User: The target is a SnoaL-like protein from Bacteroidota.

Target sequence: MSSVEKMIDQYILAWNQTGLESYSLEFEKCWGSNALYSDQYSEHTGVQGIADFADQSLKFAPDRKFSVLEIPECHHTYGRYAWKVETGGKTNVGYDYFEFNAEFKITKLISFFTLPDDYPIEKLG

Starting minibinder: SEADRRDRARLARLEAEAAELKGKVAAGLHYGFDLAEKSDEFKRLERRFERVKRKVRRVRRRLDRRAGLQ

Folding the sequences together gives this model.
């Protein structure tokens, strides 16, 4: 298993934690201190930022389970992979672009997933 | 003016509240929320977020109108 595969496995393991302390501990193993998480709805910076976001989002899907759907494809310090989330008997698929450093910590991750028809991005603006 | 100071202070509080509510709404929409039925809690967040956004717009317009008279 490559170092990038291990890094992404750790990232998904972190999302599968419950509780802010567990999120912080596990994200720190794969997430740079100033790393950017970004999706269509919001952006979060650093370990505290992504851990807080994960903890807040858990309230709406407490039985969620994430899994990696493919071996990450990467070249130089850029990569992509697909993931799946299961919650409440439902499934969605998403795709992440990521950048990482020489210590195999994510420095930027941009997540893409299907948006609901009744919640376009401008509704947040 | 005193009115401007009060409005700027109110705007700052409203913008902070809007940013907090945006974060909570975004957290509830993570994963392409088609997976989850909207709970009463999420619907309350949405309504509050919309109300606070309207208040922000109203206060901004009032400040703009007073500034535009110069």
């Amino acid at each position: 298993m490559s170092s990038v595969e291990k890094m992404i496995d750790q990232y998904i393991l972190a999302w599968n934690q419950t509780g802010l302390e567990s999120y912080s501990l596990e994200f720190e193993k794969c997430w740079g201190s100033n790393a950017l998480y970004s999706d269509q709805y919001s952006e979060h910076t650093g370990v505290q930022g992504i851990a807080d976001f994960a903890d807040q989002s858990l309230k709406f899907a407490p039985d969620r389970k994430f899994s990696v759907l493919e071996i990450p494809e990467c070249h130089h310090t850029y990569g992509r992979y697909a993931w799946k989330v299961e919650t409440g008997g439902k499934t969605n698929v998403g795709y992440d672009y990521f950048e990482f450093n020489a210590e195999f910590k994510i420095t930027k991750l941009i997540s893409f997933f299907t948006l609901p028809d009744d919640y376009p991005i401008e509704k947040l603006g | 003016s005193e009115a401007d100071r009060r409005d700027r202070a109110r705007l700052a509080r409203l913008e902070a509240e809007a940013a907090e509510l945006k974060g909570k709404v975004a957290a509830g929409l993570h994963y392409g929320f088609d997976l989850a039925e909207k709970s009463d809690e999420f619907k309350r967040l949405e309504r509050r977020f919309e109300r606070v956004k309207r208040k922000v717009r109203r206060v901004r317009r009032r400040l703009d109108r007073r500034a535009g008279l110069q």

Advisor: Every structure and effect described here is computed by modelling the interface, and none is measured.

User: The first mutant carries A26L, G28Y, A36I and L45K. Binder A26, in helix 1, rests on the target's Y41. Binder G28 (helix 1) and L45 (helix 3) meet the target's F60, and A36 (helix 2) grazes its K90. True or false: these edits would cost some binding.

Advisor: True, binding is predicted to weaken, so the start remains the parent. No reliable placement emerges for the mutant. Larger side chains at 26 and 28 may crowd the interface, but the edits cannot be judged separately.

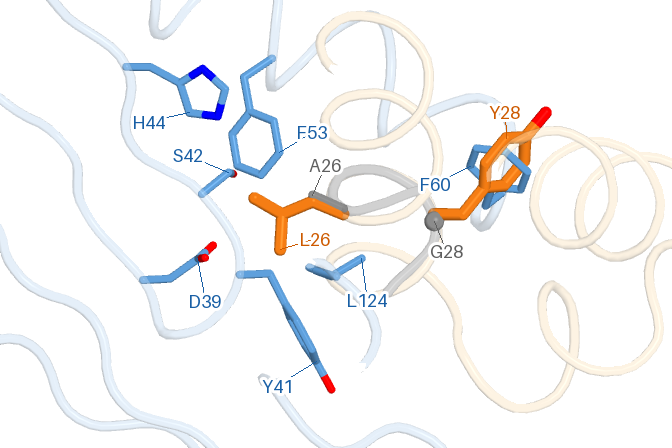
Binder edits A26L and G28Y, laid onto the parent's pose near target Y41, F53 and F60, with old side chains gray, new ones orange and target residues blue. Throughout, dashed lines are the polar contacts of just the one model drawn; the text counts only contacts that most of the models share.

User: Is complex formation favoured or disfavoured by K24M and F33Y? K24, in helix 1, brushes the target's F60, and F33, in helix 2, its P116.

Advisor: Disfavoured, in the prediction. The binder's position becomes uncertain, which the slight original contacts do not explain.

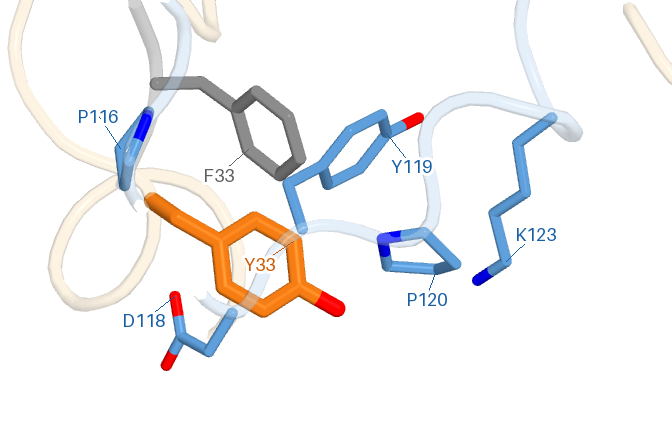
F33Y near target P116, D118 and Y119.

User: Imagine the parent with L29F, F33Y and K53E. L29, in helix 1, lies against the target's Y41 and Y119, F33 skims its P116, and K53, in helix 3, hydrogen-bonds to its K123 backbone. How would affinity compare?

Advisor: Predicted affinity is lower, with no dependable pose. Glutamate cannot donate lysine's hydrogen bond, though F33Y, shared with the previous mutant, is also suspect.

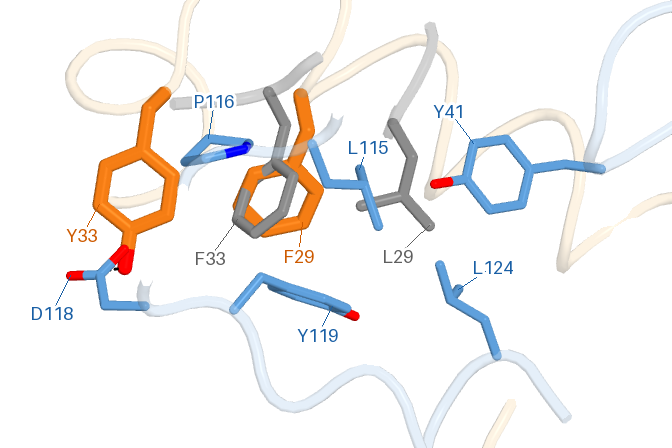
L29F and F33Y near target Y41, P116 and Y119.

User: Next come L29Y, H30F, Y31M and G32D, where helix 1 runs into a loop. L29 touches the target's Y41 and Y119. H30 sits against the target's W15, F53 and F113 and hydrogen-bonds to its Y37. Y31 hydrogen-bonds to the target's S57, R64 and N92, while G32 has only glancing contacts. True or false: this costs binding.

Advisor: False; the predicted gain is large, and this becomes the parent. The binder shifts. F30 gives up the hydrogen bond but adds the target's S57 and F66 to its neighbours. M31 meets the target's S57, F60 and A61, Y29 additionally reaches its L124, and D32 has no lasting partner. Binder F33 now contacts the target's V85, T87 and K90. Phenylalanine plausibly suits the aromatic pocket better than polar histidine, although the credit belongs to the group.

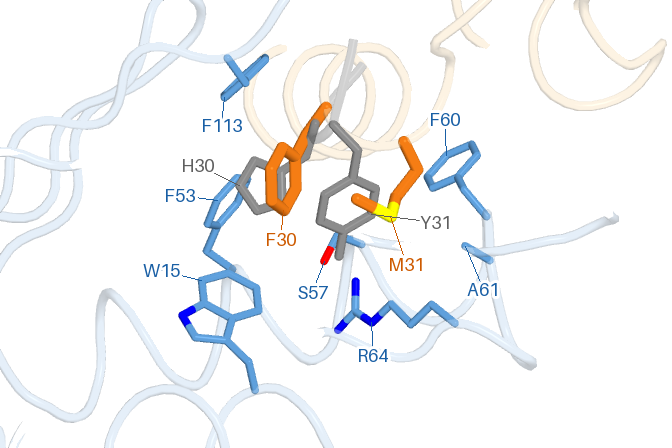
H30F and Y31M among target W15, F53, F60 and F113.

User: Do A19N, G28A and E37R favour or disfavour the complex? A19 (helix 1) and E37 (helix 2) have no steady partner, and G28 grazes the target's F60.

Advisor: They strongly disfavour it in the model, leaving no trustworthy pose. With so little contact at these positions, the cause is unclear.

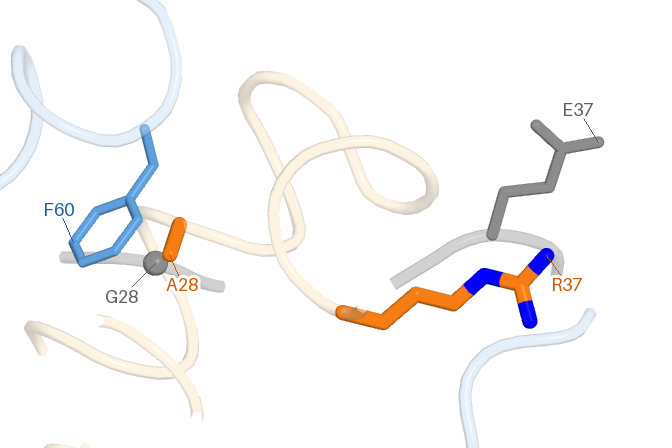
G28A and E37R, with target F60.

User: Suppose the parent takes Y29F, F30E and K53D. Y29 touches the target's Y41, Y119 and L124, F30 occupies the aromatic pocket, and K53 bonds to the target's K123 backbone. How does affinity compare?

Advisor: It is predicted to be far lower, and the binder finds no settled position. Burying glutamate among aromatic rings is probably costly, and aspartate cannot replace lysine as a donor.

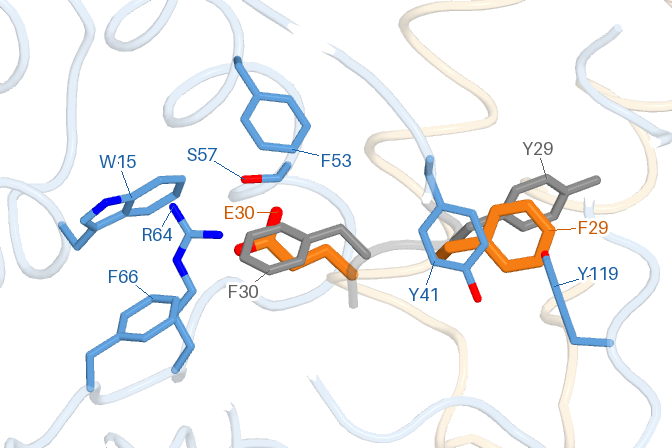
F30E and Y29F, laid onto the parent's pose near target W15, Y41, F53 and F66.

User: Now F30Y, D34H and K53R. F30 fills that same pocket, D34 in helix 2 forms a salt bridge with the target's K90, and K53 holds its backbone bond. True or false: binding suffers.

Advisor: True, the model predicts a large loss and cannot place the binder reliably. Histidine likely forfeits the salt bridge, and tyrosine's hydroxyl may fit the pocket poorly.

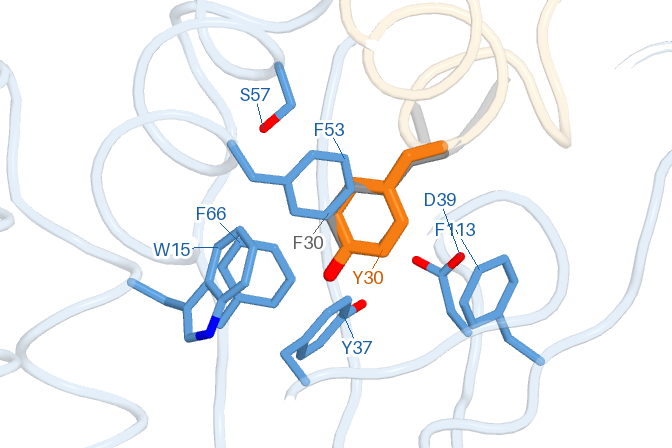
F30Y among target W15, Y37, F53 and F113.

User: Is the complex favoured by K24H, F42Y and L45F? K24 lightly touches the target's Q56 and F60. In helix 3, F42 leans on that F60 and L45 brushes it.

Advisor: It is predicted to be heavily disfavoured, with no clear pose. All three edits surround the target's F60, so crowding there is one possibility.

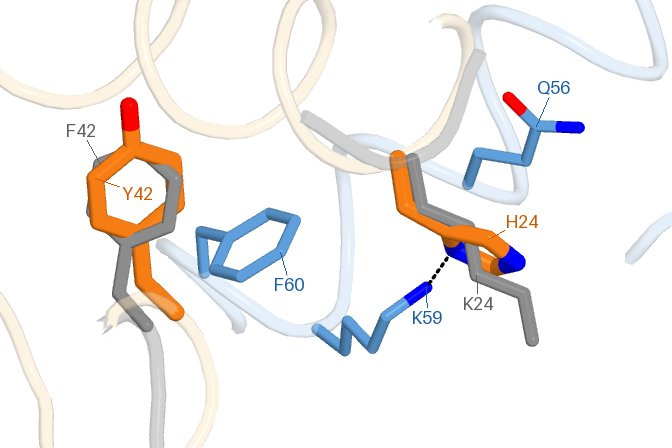
K24H and F42Y near target Q56, K59 and F60.

User: Picture the parent with A19N, K24L and G28A, all in helix 1. A19 has no steady contact, K24 skims the target's Q56 and F60, and G28 skims the same F60. How would affinity compare?

Advisor: Predicted affinity is higher, making this the new parent. The pose shifts again. N19 touches the target's S42 and hydrogen-bonds to its E43 backbone, L24 lies against its F53, Q56 and S57, and A28 meets its F60. Binder F30 gains the target's W83 and V85. A19N and G28A fared badly alongside E37R, so the third edit matters: leucine may supply useful nonpolar contact, arginine may have done harm, or both.

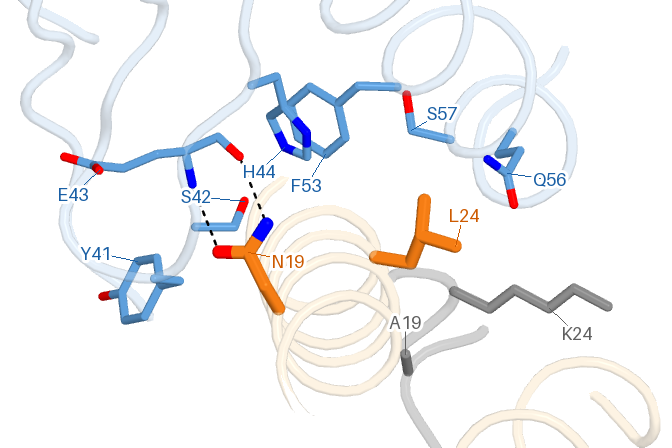
K24L and A19N near target S42, E43, F53 and Q56.

User: Consider K22I, D32K, D34Q and E41L. K22, in helix 1, touches the target's Y41 and L124. D32 contacts the target's K90, and D34 forms a salt bridge with it. E41, in helix 3, meets the target's K59 and F60. True or false: these cost binding.

Advisor: True, and the predicted loss is large. I22 keeps only the target's Y41 and L41 only its F60, while K32 has no stable partner and Q34 just grazes its T87. Binder M31 also loses a backbone hydrogen bond to the target's N92. Removing both acids beside the target's K90, and adding a positive charge, probably contributes.

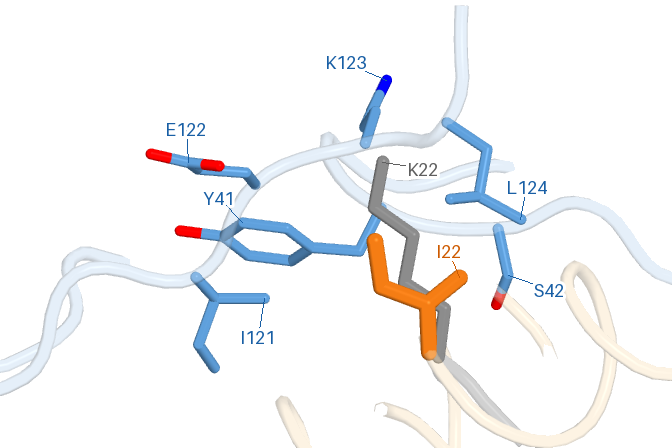
K22I near target Y41 and L124.

User: Do G23K and M31T favour or disfavour the complex? G23, in helix 1, lies close to the target's Y41, S42 and F53. M31 touches the target's A61 and V85 and bonds through its backbone to target N92.

Advisor: They sharply disfavour it, by prediction, and the pose is unresolved. Lysine may not fit where glycine sits, and short, branched threonine may lose methionine's reach.

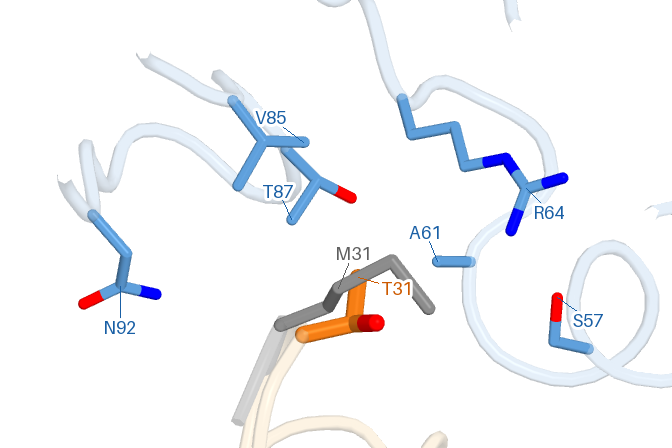
M31T near target A61, V85 and N92.

User: Imagine A27Q, Y29P and F49I. A27, in helix 1, rests on the target's F53, Y29 on its Y119, and F49, in helix 3, on its L124. What happens to affinity?

Advisor: It is expected to fall a long way, with no credible pose. Proline could distort the end of helix 1, and glutamine may be too large for alanine's space.

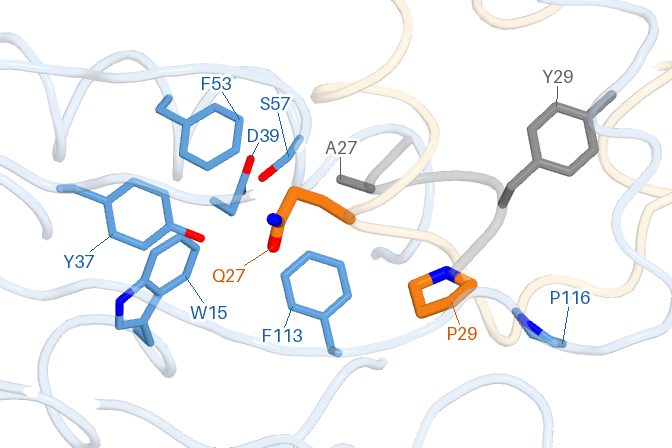
A27Q and Y29P near target F53, F113 and P116.

User: Take G23K with F33Y. G23 grazes the target's Y41, S42 and F53, and F33 now lies against its P116. True or false: binding is lost.

Advisor: True, a great deal in the prediction, and the placement is unreliable. Both edits have appeared in other weaker mutants, but never alone, so either could be responsible.

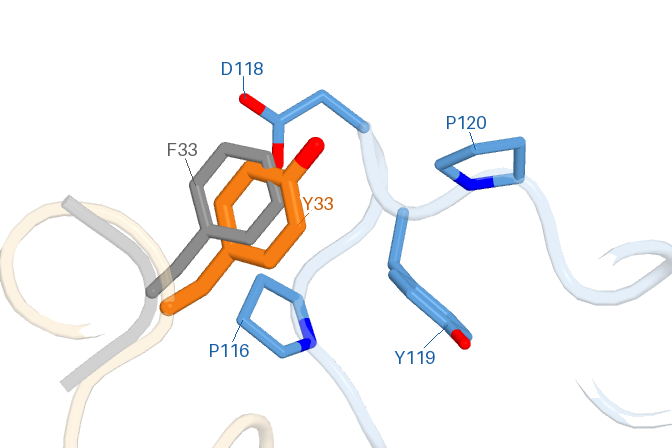
F33Y beside target P116, D118 and Y119.

User: Is complex formation favoured or disfavoured by F33P and D34E, at the start of helix 2? F33 touches the target's P116, and D34 pairs with its K90.

Advisor: Favoured, the model predicts, and this mutant becomes the parent. P33 retains the contact, while E34 keeps the salt bridge and also lies along the target's K90. Binder Y29 gains a hydrogen bond to the target's D118, and binder K22 one to its L124 backbone, though binder E37 approaches the like-charged D118. Proline often suits a helix's first turn, and glutamate reaches farther than aspartate; either could help.

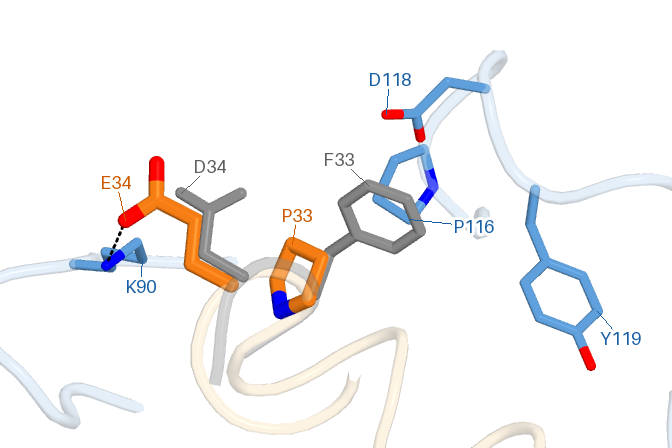
F33P and D34E near target K90 and P116.

User: Suppose we have N19V, Y29W, E41Y and F49D. N19 bonds to the target's E43 backbone, Y29 to its D118, E41 forms a salt bridge with its K59, and F49 touches its L124. How would affinity compare?

Advisor: Modelled affinity is much lower, without a convincing pose. The edits probably disrupt those polar pairings while placing a charge against leucine.

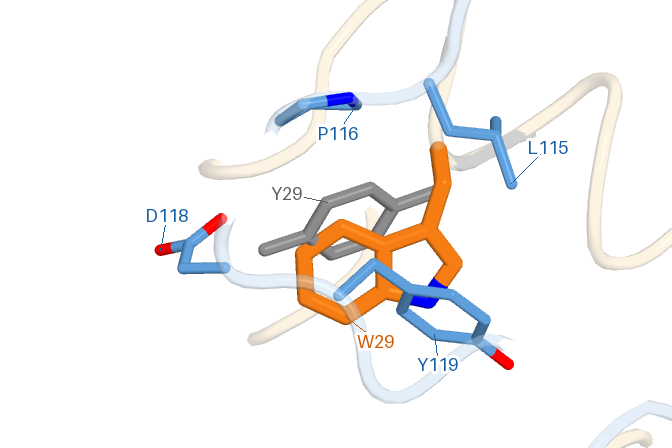
Y29W near target P116, D118 and Y119.

User: What about A26L, F30M and M31W? A26 touches the target's Y41 and L115, F30 its W83, V85, N92 and F113, and M31 its A61 and V85. True or false: they cost binding.

Advisor: True; predicted binding drops steeply and the pose becomes uncertain. All three remain hydrophobic, which suggests that shape matters as well as chemistry.

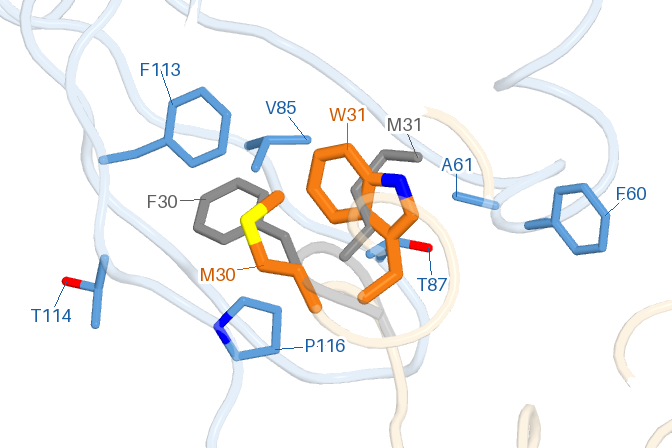
M31W and F30M near target A61, V85 and F113.

User: Do A26P, D32E and K53R favour the complex? A26 sits against the target's Y41 and L115, D32 now forms a salt bridge with its K90, and K53 bonds to its K123 and G125 backbones.

Advisor: They are predicted to disfavour it strongly, with no firm placement. Proline within helix 1 is the likeliest cause, since the other edits preserve charge, but it is not tested alone.

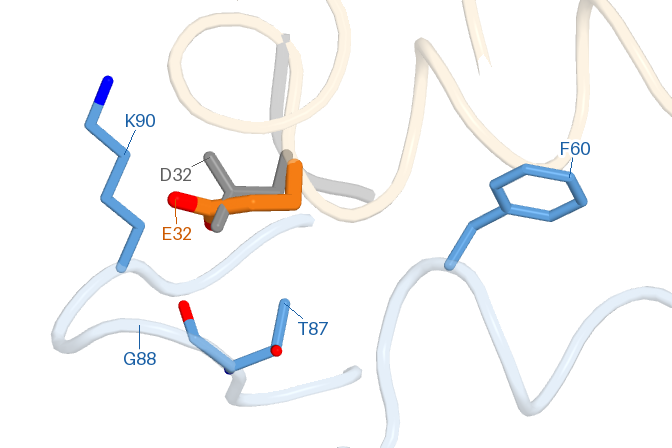
D32E near target T87 and K90.

User: Imagine just G23A and F30Y. G23 skims the target's Y41, S42 and F53, and F30 nestles among its W83, V85, N92 and F113. How does affinity compare?

Advisor: It is far lower in the prediction, again without a reliable pose. Only a methyl and a hydroxyl are added, suggesting that at least one site is intolerant of small additions.

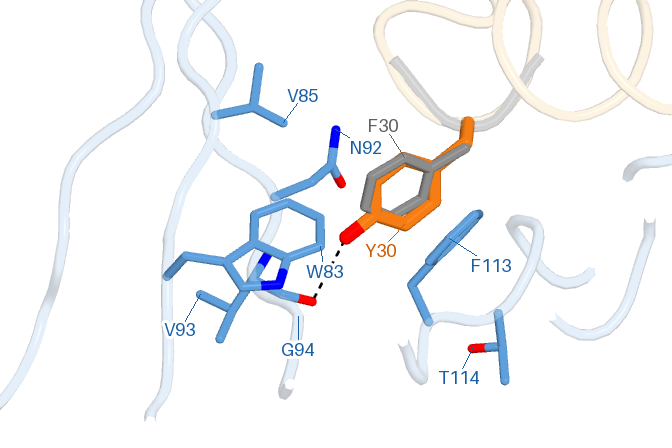
F30Y near target W83, V85 and F113.

User: Try Y29S, F30Y and E37G. Y29 touches the target's P116, D118 and Y119 and hydrogen-bonds to that D118. F30 sits by the target's W83 and F113, and E37 near its D118. True or false: binding suffers.

Advisor: True, the predicted loss is large. S29 retains only the target's Y119. Y30 keeps its neighbours and adds a hydrogen bond to the target's V93 backbone, and G37 removes the like-charge pairing. However, binder A26 loses the target's L115, and binder M31 its bond to target N92. The lost contacts apparently outweigh the gains, and F30Y still cannot be blamed alone.

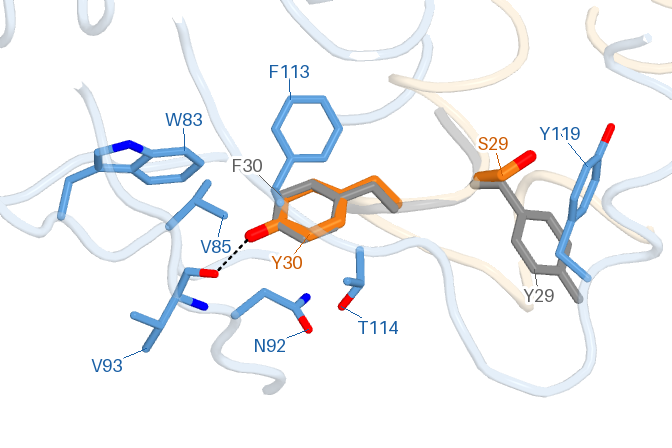
F30Y and Y29S near target W83, V93, F113 and Y119.

User: Which design is best overall?

Advisor: The parent carrying A19N, K24L, G28A, L29Y, H30F, Y31M, G32D, F33P and D34E. It is predicted to bind far better than the start, with a confidently modelled interface.

Final sequence: SEADRRDRARLARLEAEANELKGLVAAAYFMDPELAEKSDEFKRLERRFERVKRKVRRVRRRLDRRAGLQ

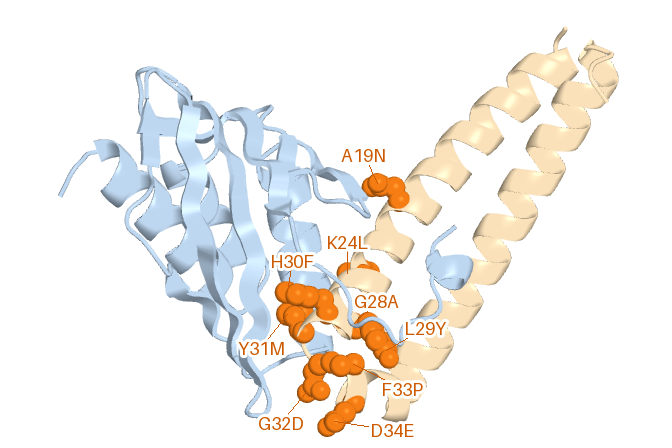
The whole final complex, with the target pale blue, the binder pale orange and the changed side chains as orange spheres.

User: What does this target want from a binder?

Advisor: The predictions favour a close, largely nonpolar fit along helix 1. Binder F30 sits among the target's W83, V85 and F113, with M31 against its A61 and V85, and both bond through their backbones to its N92. Binder L24 covers the target's F53, while Y29 offers a ring for its Y119 and a hydroxyl for its D118. Small residues at binder positions 23 and 26 to 28 appear to let the helix lie close.

Around that core, the models favour acids at binder 32 and 34 for the target's K90, with proline between them. Binder N19 and K53 bond to the target's backbone, E41 pairs with its K59, and hydrophobic F42, L45 and F49 cover its F60 and L124.

The predictions argue against bulk at the small positions, proline within helix 1, replacing F30, and removing the acids near the target's K90. Every mutant combines several edits, so these preferences are inferences from groups.